The target is sex-regulated protein janus-A.

Target sequence: MSAFPDTTEEERAQAAAMREGGQAATAQETDAEAAKPDTAADAPSTSTVFDTIQEAGIDEDARQKYVLIKLTKDDETKFLVRGRKFAAYHKDAAQPTIELLQQNLTPGMYFRVMGGGRITHSSETKKIEIFGYSYGFPWQDEPMHETSKEVLAKAYPDYTITTSNEGY

Starting binder: QKKYPDAEVYEDENGTVYLEFAGYQMSASKDGYEGSKKKDVDASERRSALIALQRLFLDLIEKIYSAKEIVRILKNFVNQ

Folding the sequences together gives this model.
């Protein structure tokens, strides 16, 4: 079984045409708000990106694409939730974080994008909804939205957070 | 004077696509997109090239390319 969705001859021709069409690495031509760069908190020289990276990173008062990233250092694991309003693709929600991680990986550290979906956040109602899926970052099995909920509950302890495996 | 002189691109028996460059490995499979550091080498002078390769790989994944097509495109790109 392929590591990606099964591909037809039409999909391969379409992919080649999109490649030749100069598909840009940036997908933010219509985004008026600057992309929120992922940050690791400023840290003492003895800290690694694993120790300082924020686990929850979503835009407030928005419906947004999101990804769940698993970051592992030796035997320790963190899950990172990354949402971004106005993202044209799920890769746009992931890109600042995986660029930061890529530049700061050390032996024994790795990350994996586990899958994607959507998040809605409302400060007026104190609600967060986590749902859906991503074609580019399909979940291996069922969506891990409950893991994403656990991450967000720490950052938003007074919010009602719900998950659904339905929707797009 | 190639931009990506030590880049390697391949597919394994399970259809996982790998891109290795400057001591780093990037891979994509049905289990997700993964990044790791495989060799303890200084890659500071290759950061922009590494980011460019990562961005291309992510773009190909988002476009839902087959593993063989991704390998073909990445190989062509790194041999410029």
């Amino acid at each position: 079984m392929s590591a990606f969705p099964d591909t037809t001859e039409e999909e391969r021709a379409q992919a080649a045409a999109m490649r030749e069409g100069g598909q840009a690495a940036t997908a933010q031509e219509t985004d008026a708000e600057a992309a929120k760069p992922d940050t690791a908190a400023d840290a003492p020289s003895t800290s690694t990106v694993f120790d300082t990276i924020q686990e929850a990173g979503i835009d407030e008062d928005a419906r947004q694409k999101y990804v769940l990233i698993k970051l592992t250092k030796d035997d320790e694991t963190k899950f990172l939730v990354r949402g971004r309003k106005f993202a044209a693709y799920h890769k746009d929600a992931a890109q600042p974080t995986i660029e930061l991680l890529q530049q700061n990986l050390t032996p024994g550290m790795y990350f994996r994008v586990m899958g994607g979906g959507r998040i809605t956040h409302s400060s007026e109602t104190k609600k967060i909804e986590i749902f859906g899926y991503s074609y580019g970052f399909p979940w291996q099995d069922e969506p891990m939205h409950e893991t994403s909920k656990e991450v967000l509950a720490k950052a938003y302890p007074d919010y009602t957070i719900t998950t659904s495996n339905e929707g797009y | 004077q190639k931009k990506y002189p030590d880049a390697e691109v391949y597919e394994d028996e399970n259809g996982t696509v790998y891109l290795e460059f400057a001591g780093y490995q990037m891979s994509a499979s049905k289990d997700g997109y993964e990044g790791s550091k495989k060799k303890d080498v200084d890659a500071s002078e290759r950061r922009s090239a590494l980011i460019a390769l990562q961005r291309l790989f992510l773009d190909l994944i988002e476009k839902i390319y087959s593993a063989k097509e991704i390998v073909r495109i990445l190989k062509n790109f790194v041999n410029q």

All structures and effects of sequence changes described here were inferred from computational predictions, not measured.

## Variant 1: S29Y, K63A, I73T, F77M

The swaps fell in a binder loop (S29), helix 1 (K63) and helix 2 (I73, F77), at residues with no consistent target contact. The variant scored far below the starting design. The new residues also stayed clear of the target, but the binder shifted and its E62 lost a hydrogen bond to the backbone of target K91. The helix 2 swaps may have disturbed the binder's own packing, though none was tested alone.

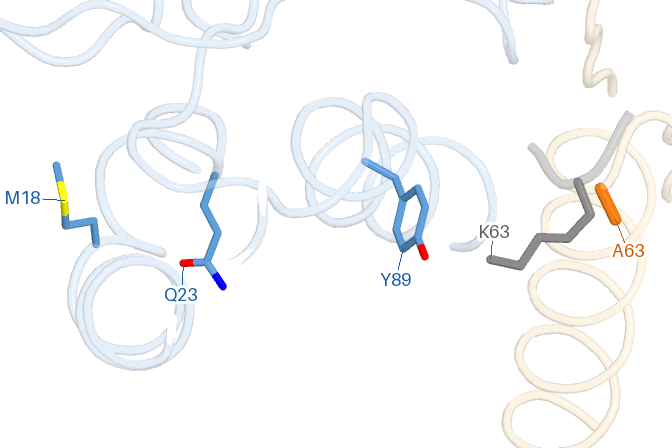
K63A near target M18, Q23 and Y89, with the old side chain gray, the new one orange and target residues blue. Each close-up shows one of several predicted models, with close polar atoms joined by dashes; a bond that most other predictions lack is treated as absent in the text.

## Variant 2: R55L, K63R, E69K

Binder R55, on helix 1, lay against target Q95 and formed a salt bridge with E99, while binder K63 and E69 had no regular partners. The modelled interaction got much weaker. L55 touched target G22 and Q95, and the other new residues only grazed the surface. Leucine cannot form the salt bridge, a plausible cost, but binder E62 also lost its hydrogen bond again.

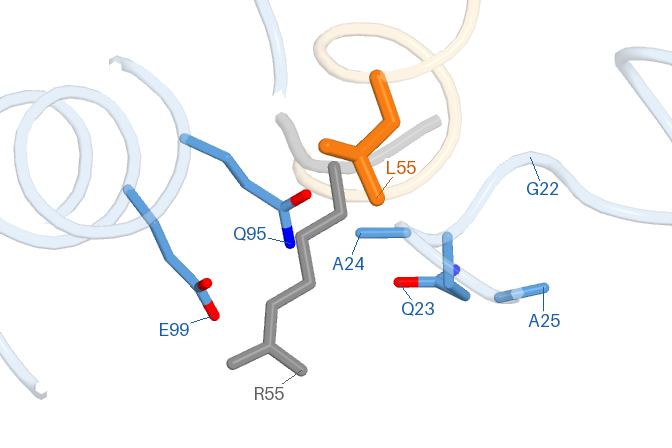
R55L with target G22, Q95 and E99.

## Variant 3: I64Q

Binder I64, in the loop after helix 1, rested against target Y135. With glutamine there, the binder was predicted to bind more tightly and became the working design. Q64 kept that contact and added a hydrogen bond to the Y135 backbone. An isoleucine side chain cannot make this bond, which may explain the gain.

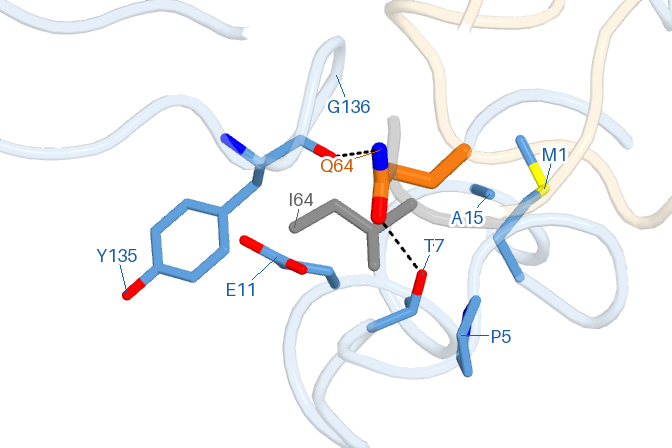
I64Q with target T7, Y135 and G136.

## Variant 4: Q54F, E62Q, Q64M

On helix 1, binder Q54 hydrogen-bonded to target Q102 and the backbone of I98 and E99. Binder E62 and Q64 bonded to the target backbone at K91 and Y135, respectively. The predicted effect was negative. Q62 preserved the glutamate's contacts, but F54 merely touched target Q102, and M64 left target Y135 for a backbone hydrogen bond to R19. The lost amides at 54 and 64 seemed the likelier causes.

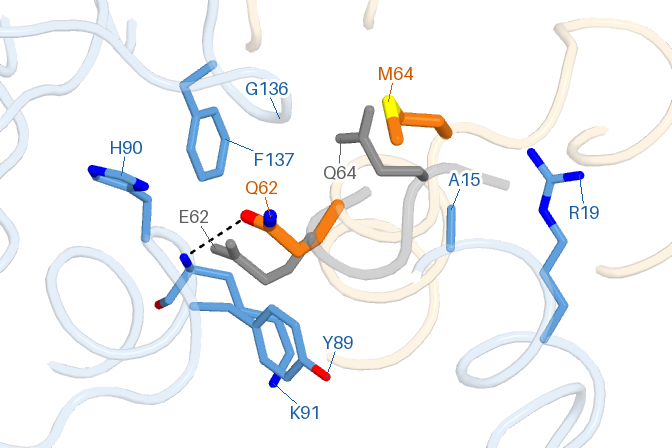
E62Q and Q64M with target R19, Y89 and K91.

## Variant 5: G35V

Binder G35, in strand 4, paired backbone to backbone with target F111. The variant scored about level with the working design and was not kept. Valine preserved the pairing and added hydrophobic contact with target L105 and F111. Losses elsewhere, including binder Q54's hydrogen bond to target I98, may have offset this.

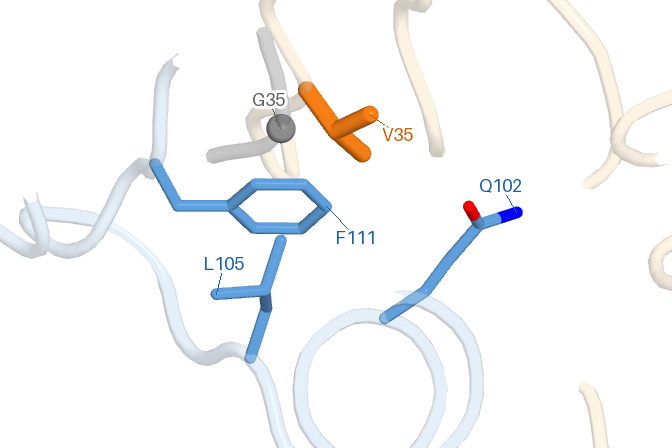
G35V with target Q102, L105 and F111.

## Variant 6: Y24R

Binder Y24, in strand 3, lay against target Q102 and L105 and hydrogen-bonded to the Q102 backbone. Predicted binding was essentially unchanged, so tyrosine stayed. Arginine bonded to the backbone of both Q102 and Q103 but left L105, apparently an even trade of nonpolar for polar contact.

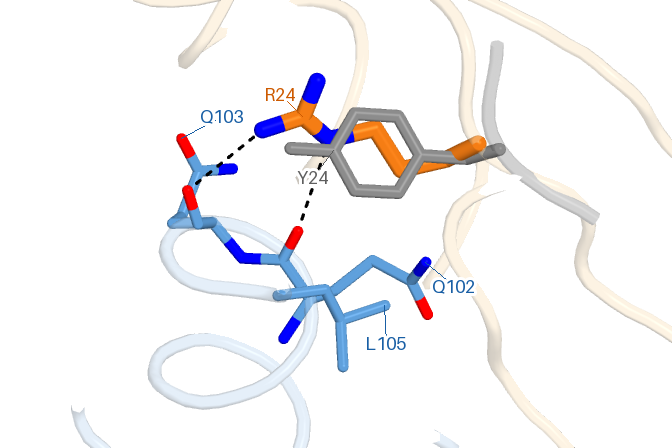
Y24R with target Q102, Q103 and L105.

## Variant 7: Y33F, Q54F, Q64G, Y65F

Binder Y33, in strand 4, paired with the backbone of target V113 and touched I98 and F111. Binder Q54 and Q64 hydrogen-bonded around target Q102 and Y135, while binder Y65 had no regular partner. The variant was predicted to bind much more weakly. F33 kept the strand pairing and F65 remained free, but F54 lost its hydrogen bonds and G64 lost contact altogether. As in variant 4, suspicion fell on placing a bulky ring at 54, among polar partners.

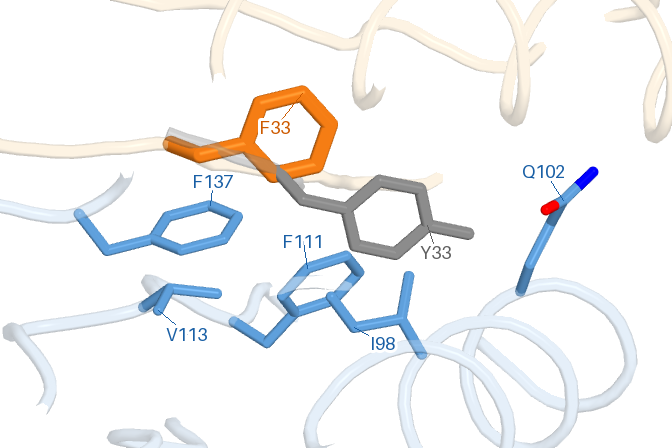
Y33F with target I98, F111, V113 and F137.

## Variant 8: Y33F, I61V, Q64G

The swaps at binder Y33 and Q64 returned alongside one at I61, a helix 1 residue touching target F4. The predicted effect was neutral, and the working design stood. F33 kept its pairing, V61 met target F137, and G64 again lost target Y135. That hydrogen bond thus appeared dispensable here, pointing to Q54F or Y65F in variant 7, unless I61V compensated.

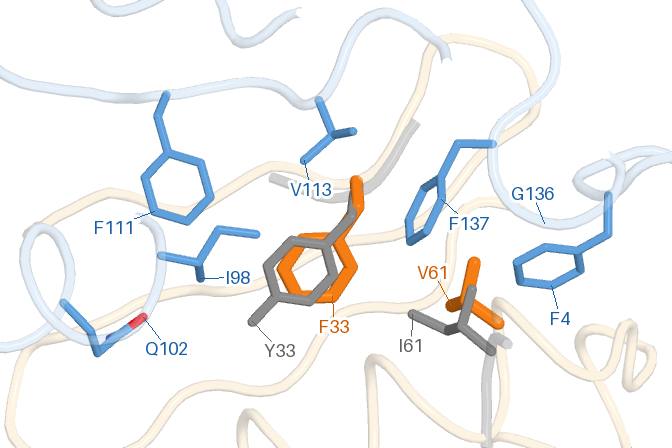
Y33F and I61V with target F4, F111, V113 and F137.

## Variant 9: Y33F, G35V, N76E

Binder Y33 and G35 paired with target V113 and F111, whereas N76, on binder helix 2, made no lasting contact. The variant scored above the working design and replaced it. Both backbone pairings survived. F33 gave up target I98 and F111, V35 covered L105 and F111, and E76 stayed off the interface. Since G35V alone had been neutral, the strand swaps may have fitted better together, although an indirect effect of N76E remained possible.

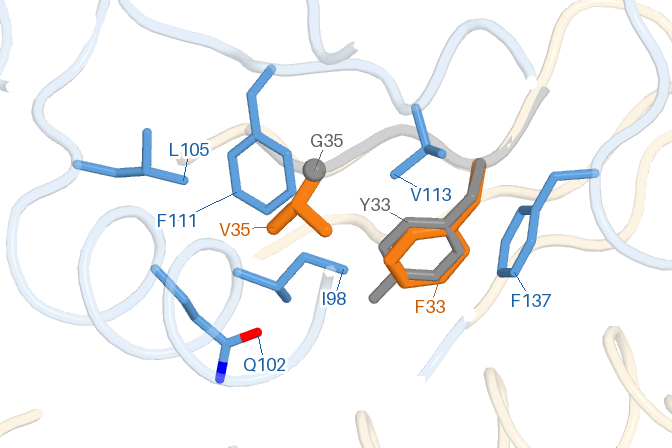
Y33F and G35V with target I98, L105, F111 and V113.

## Variant 10: K63H

Binder K63, at the end of helix 1, now touched target M18. The modelled interaction stayed about as strong, and the swap was not adopted. Histidine lay against target Y89 instead, while binder A28 and I61 slipped off target F4. Position 63 seemed not to depend on either partner.

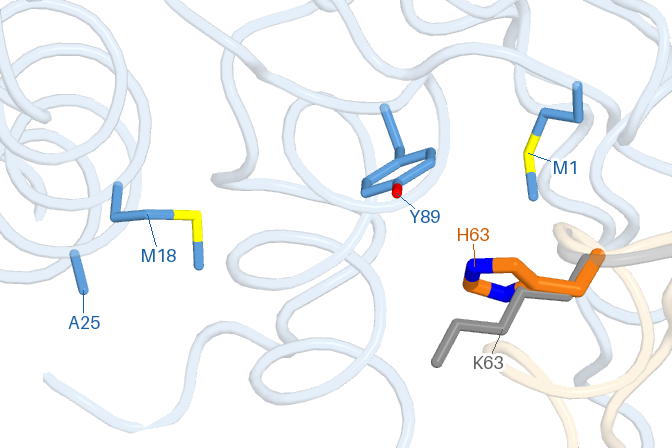
K63H with target M18 and Y89.

## Variant 11: A28P, E34K, A52Y

Binder A28, in strand 3, touched target F4, and E34, in strand 4, formed a salt bridge with target R112. A52 on helix 1 had no consistent partner. The predicted effect was strongly negative. K34 put a positive charge beside R112, P28 lost F4, and Y52 reached target M18. Turning attraction into repulsion was a likely cause, but proline, which lacks a backbone NH, could also have distorted its strand.

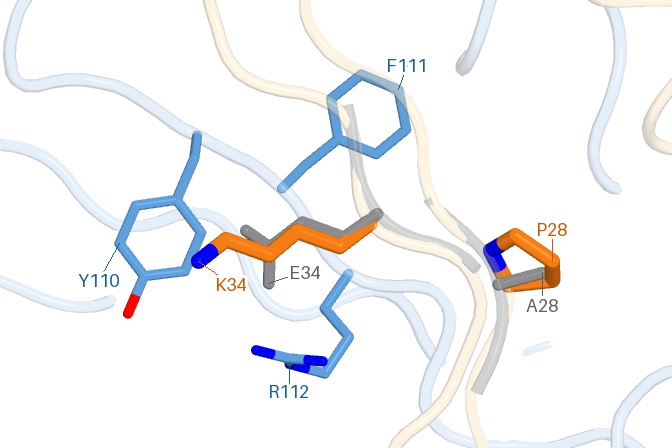
E34K and A28P with target Y110, F111 and R112, the old binder overlaid on the new pose.

## Variant 12: L56Y

Binder L56, on helix 1, only brushed target A25. The variant scored about the same as the working design, which kept leucine. Tyrosine found no stable target contact, suggesting that this position contributed little to the interface.

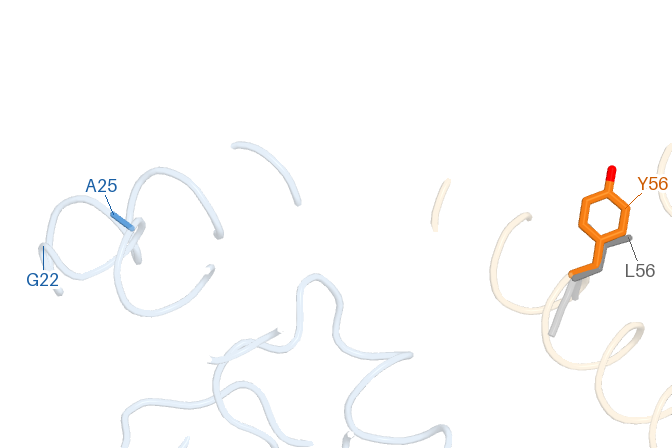
L56Y with target G22 and A25.

## Variant 13: V35N

Binder V35 sat against target L105 and F111 while pairing with the F111 backbone. Predicted binding hardly changed, and valine was retained. Asparagine kept the pairing and the F111 contact, exchanging L105 for a hydrogen bond to target Q102. Together with variant 5, this suggested that the backbone mattered more here than the side chain.

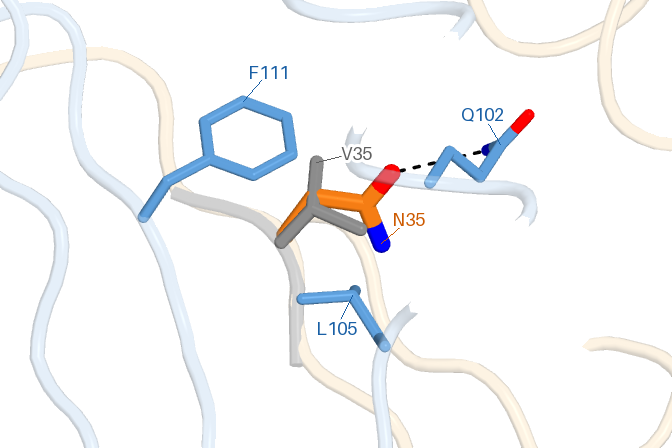
V35N with target Q102, L105 and F111, the old binder overlaid on the new pose.

## Variant 14: G32R, A52E, Q64M

Binder G32, just before strand 4, skimmed target R112 and V113. Binder A52 had no regular partner, and Q64 touched target T7 and Y135. The variant scored far below the working design. R32 pressed against the like-charged R112, E52 stayed free, and M64 kept the glutamine's contacts. Binder D31 also lost its hydrogen bond to target Q140. Repulsion at R112 again offered an explanation, though losing glycine's flexibility may have mattered, and Q64M had also been in the lower-scoring variant 4.

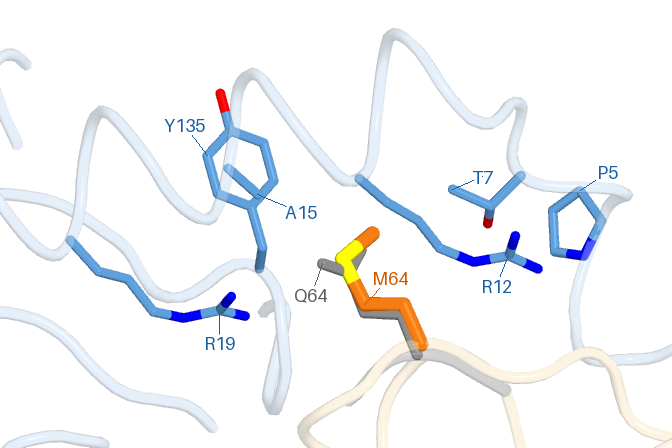
Q64M with target T7, R19 and Y135.

## Variant 15: Q25R, A28N, R47M, S48A

In binder strand 3, A28 touched target F4, and on helix 1, R47 touched target Q103. Nearby binder residues Q25 and S48 made no lasting contact. The modelled interaction got stronger, and all four swaps were kept. M47 lay across target Q102 and Q103, while R25, N28 and A48 stayed off the target. Binder I51 regained target E99, and Q64 regained its bond to target Y135. Methionine's flexible, uncharged chain may have fitted the glutamines better, and alanine favors helices, but no swap was isolated.

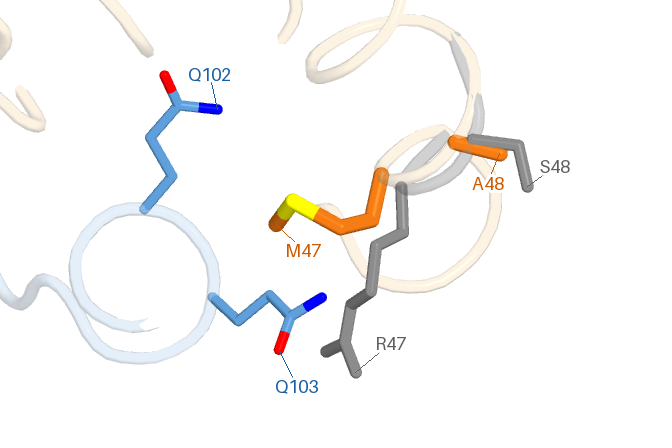
R47M and S48A with target Q102 and Q103.

## The final design

Variant 15 was the best overall and was predicted to bind much more tightly than the starting design. It carried Q25R, A28N, Y33F, G35V, R47M, S48A, I64Q and N76E, and its interface was modelled with confidence.

Final binder: QKKYPDAEVYEDENGTVYLEFAGYRMSNSKDGFEVSKKKDVDASERMAALIALQRLFLDLIEKQYSAKEIVRILKEFVNQ

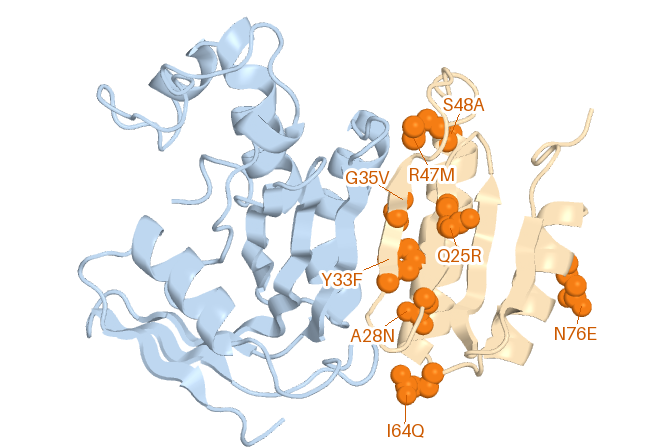
The final complex, with the target pale blue, the binder pale orange and side chains that differ from the start as orange spheres.

## What this target wants

The predictions favored a binder strand paired with target F111 and V113 through the backbone at positions 35 and 33. Phenylalanine at 33 with valine at 35 served well, although 35 also accepted asparagine. Between them, glutamate at 34 complemented target R112.

Along helix 1, the favored design offered methionine at 47 to target Q102 and Q103, a hydrogen-bonding glutamine at 54 to the target helix spanning Q95 to Q102, and arginine at 55 to target E99. Binder E62 and Q64 bonded to the target backbone at K91 and Y135. Glutamine scored above isoleucine at 64, though glycine was tolerated in one combination.

The predictions argued against positive charge at binder 32 or 34, phenylalanine at 54, and removing the salt bridge at 55. Each warning came from variants with several swaps and remains an inference. Residues away from the target also deserved care, since changing several at once sharply weakened predicted binding.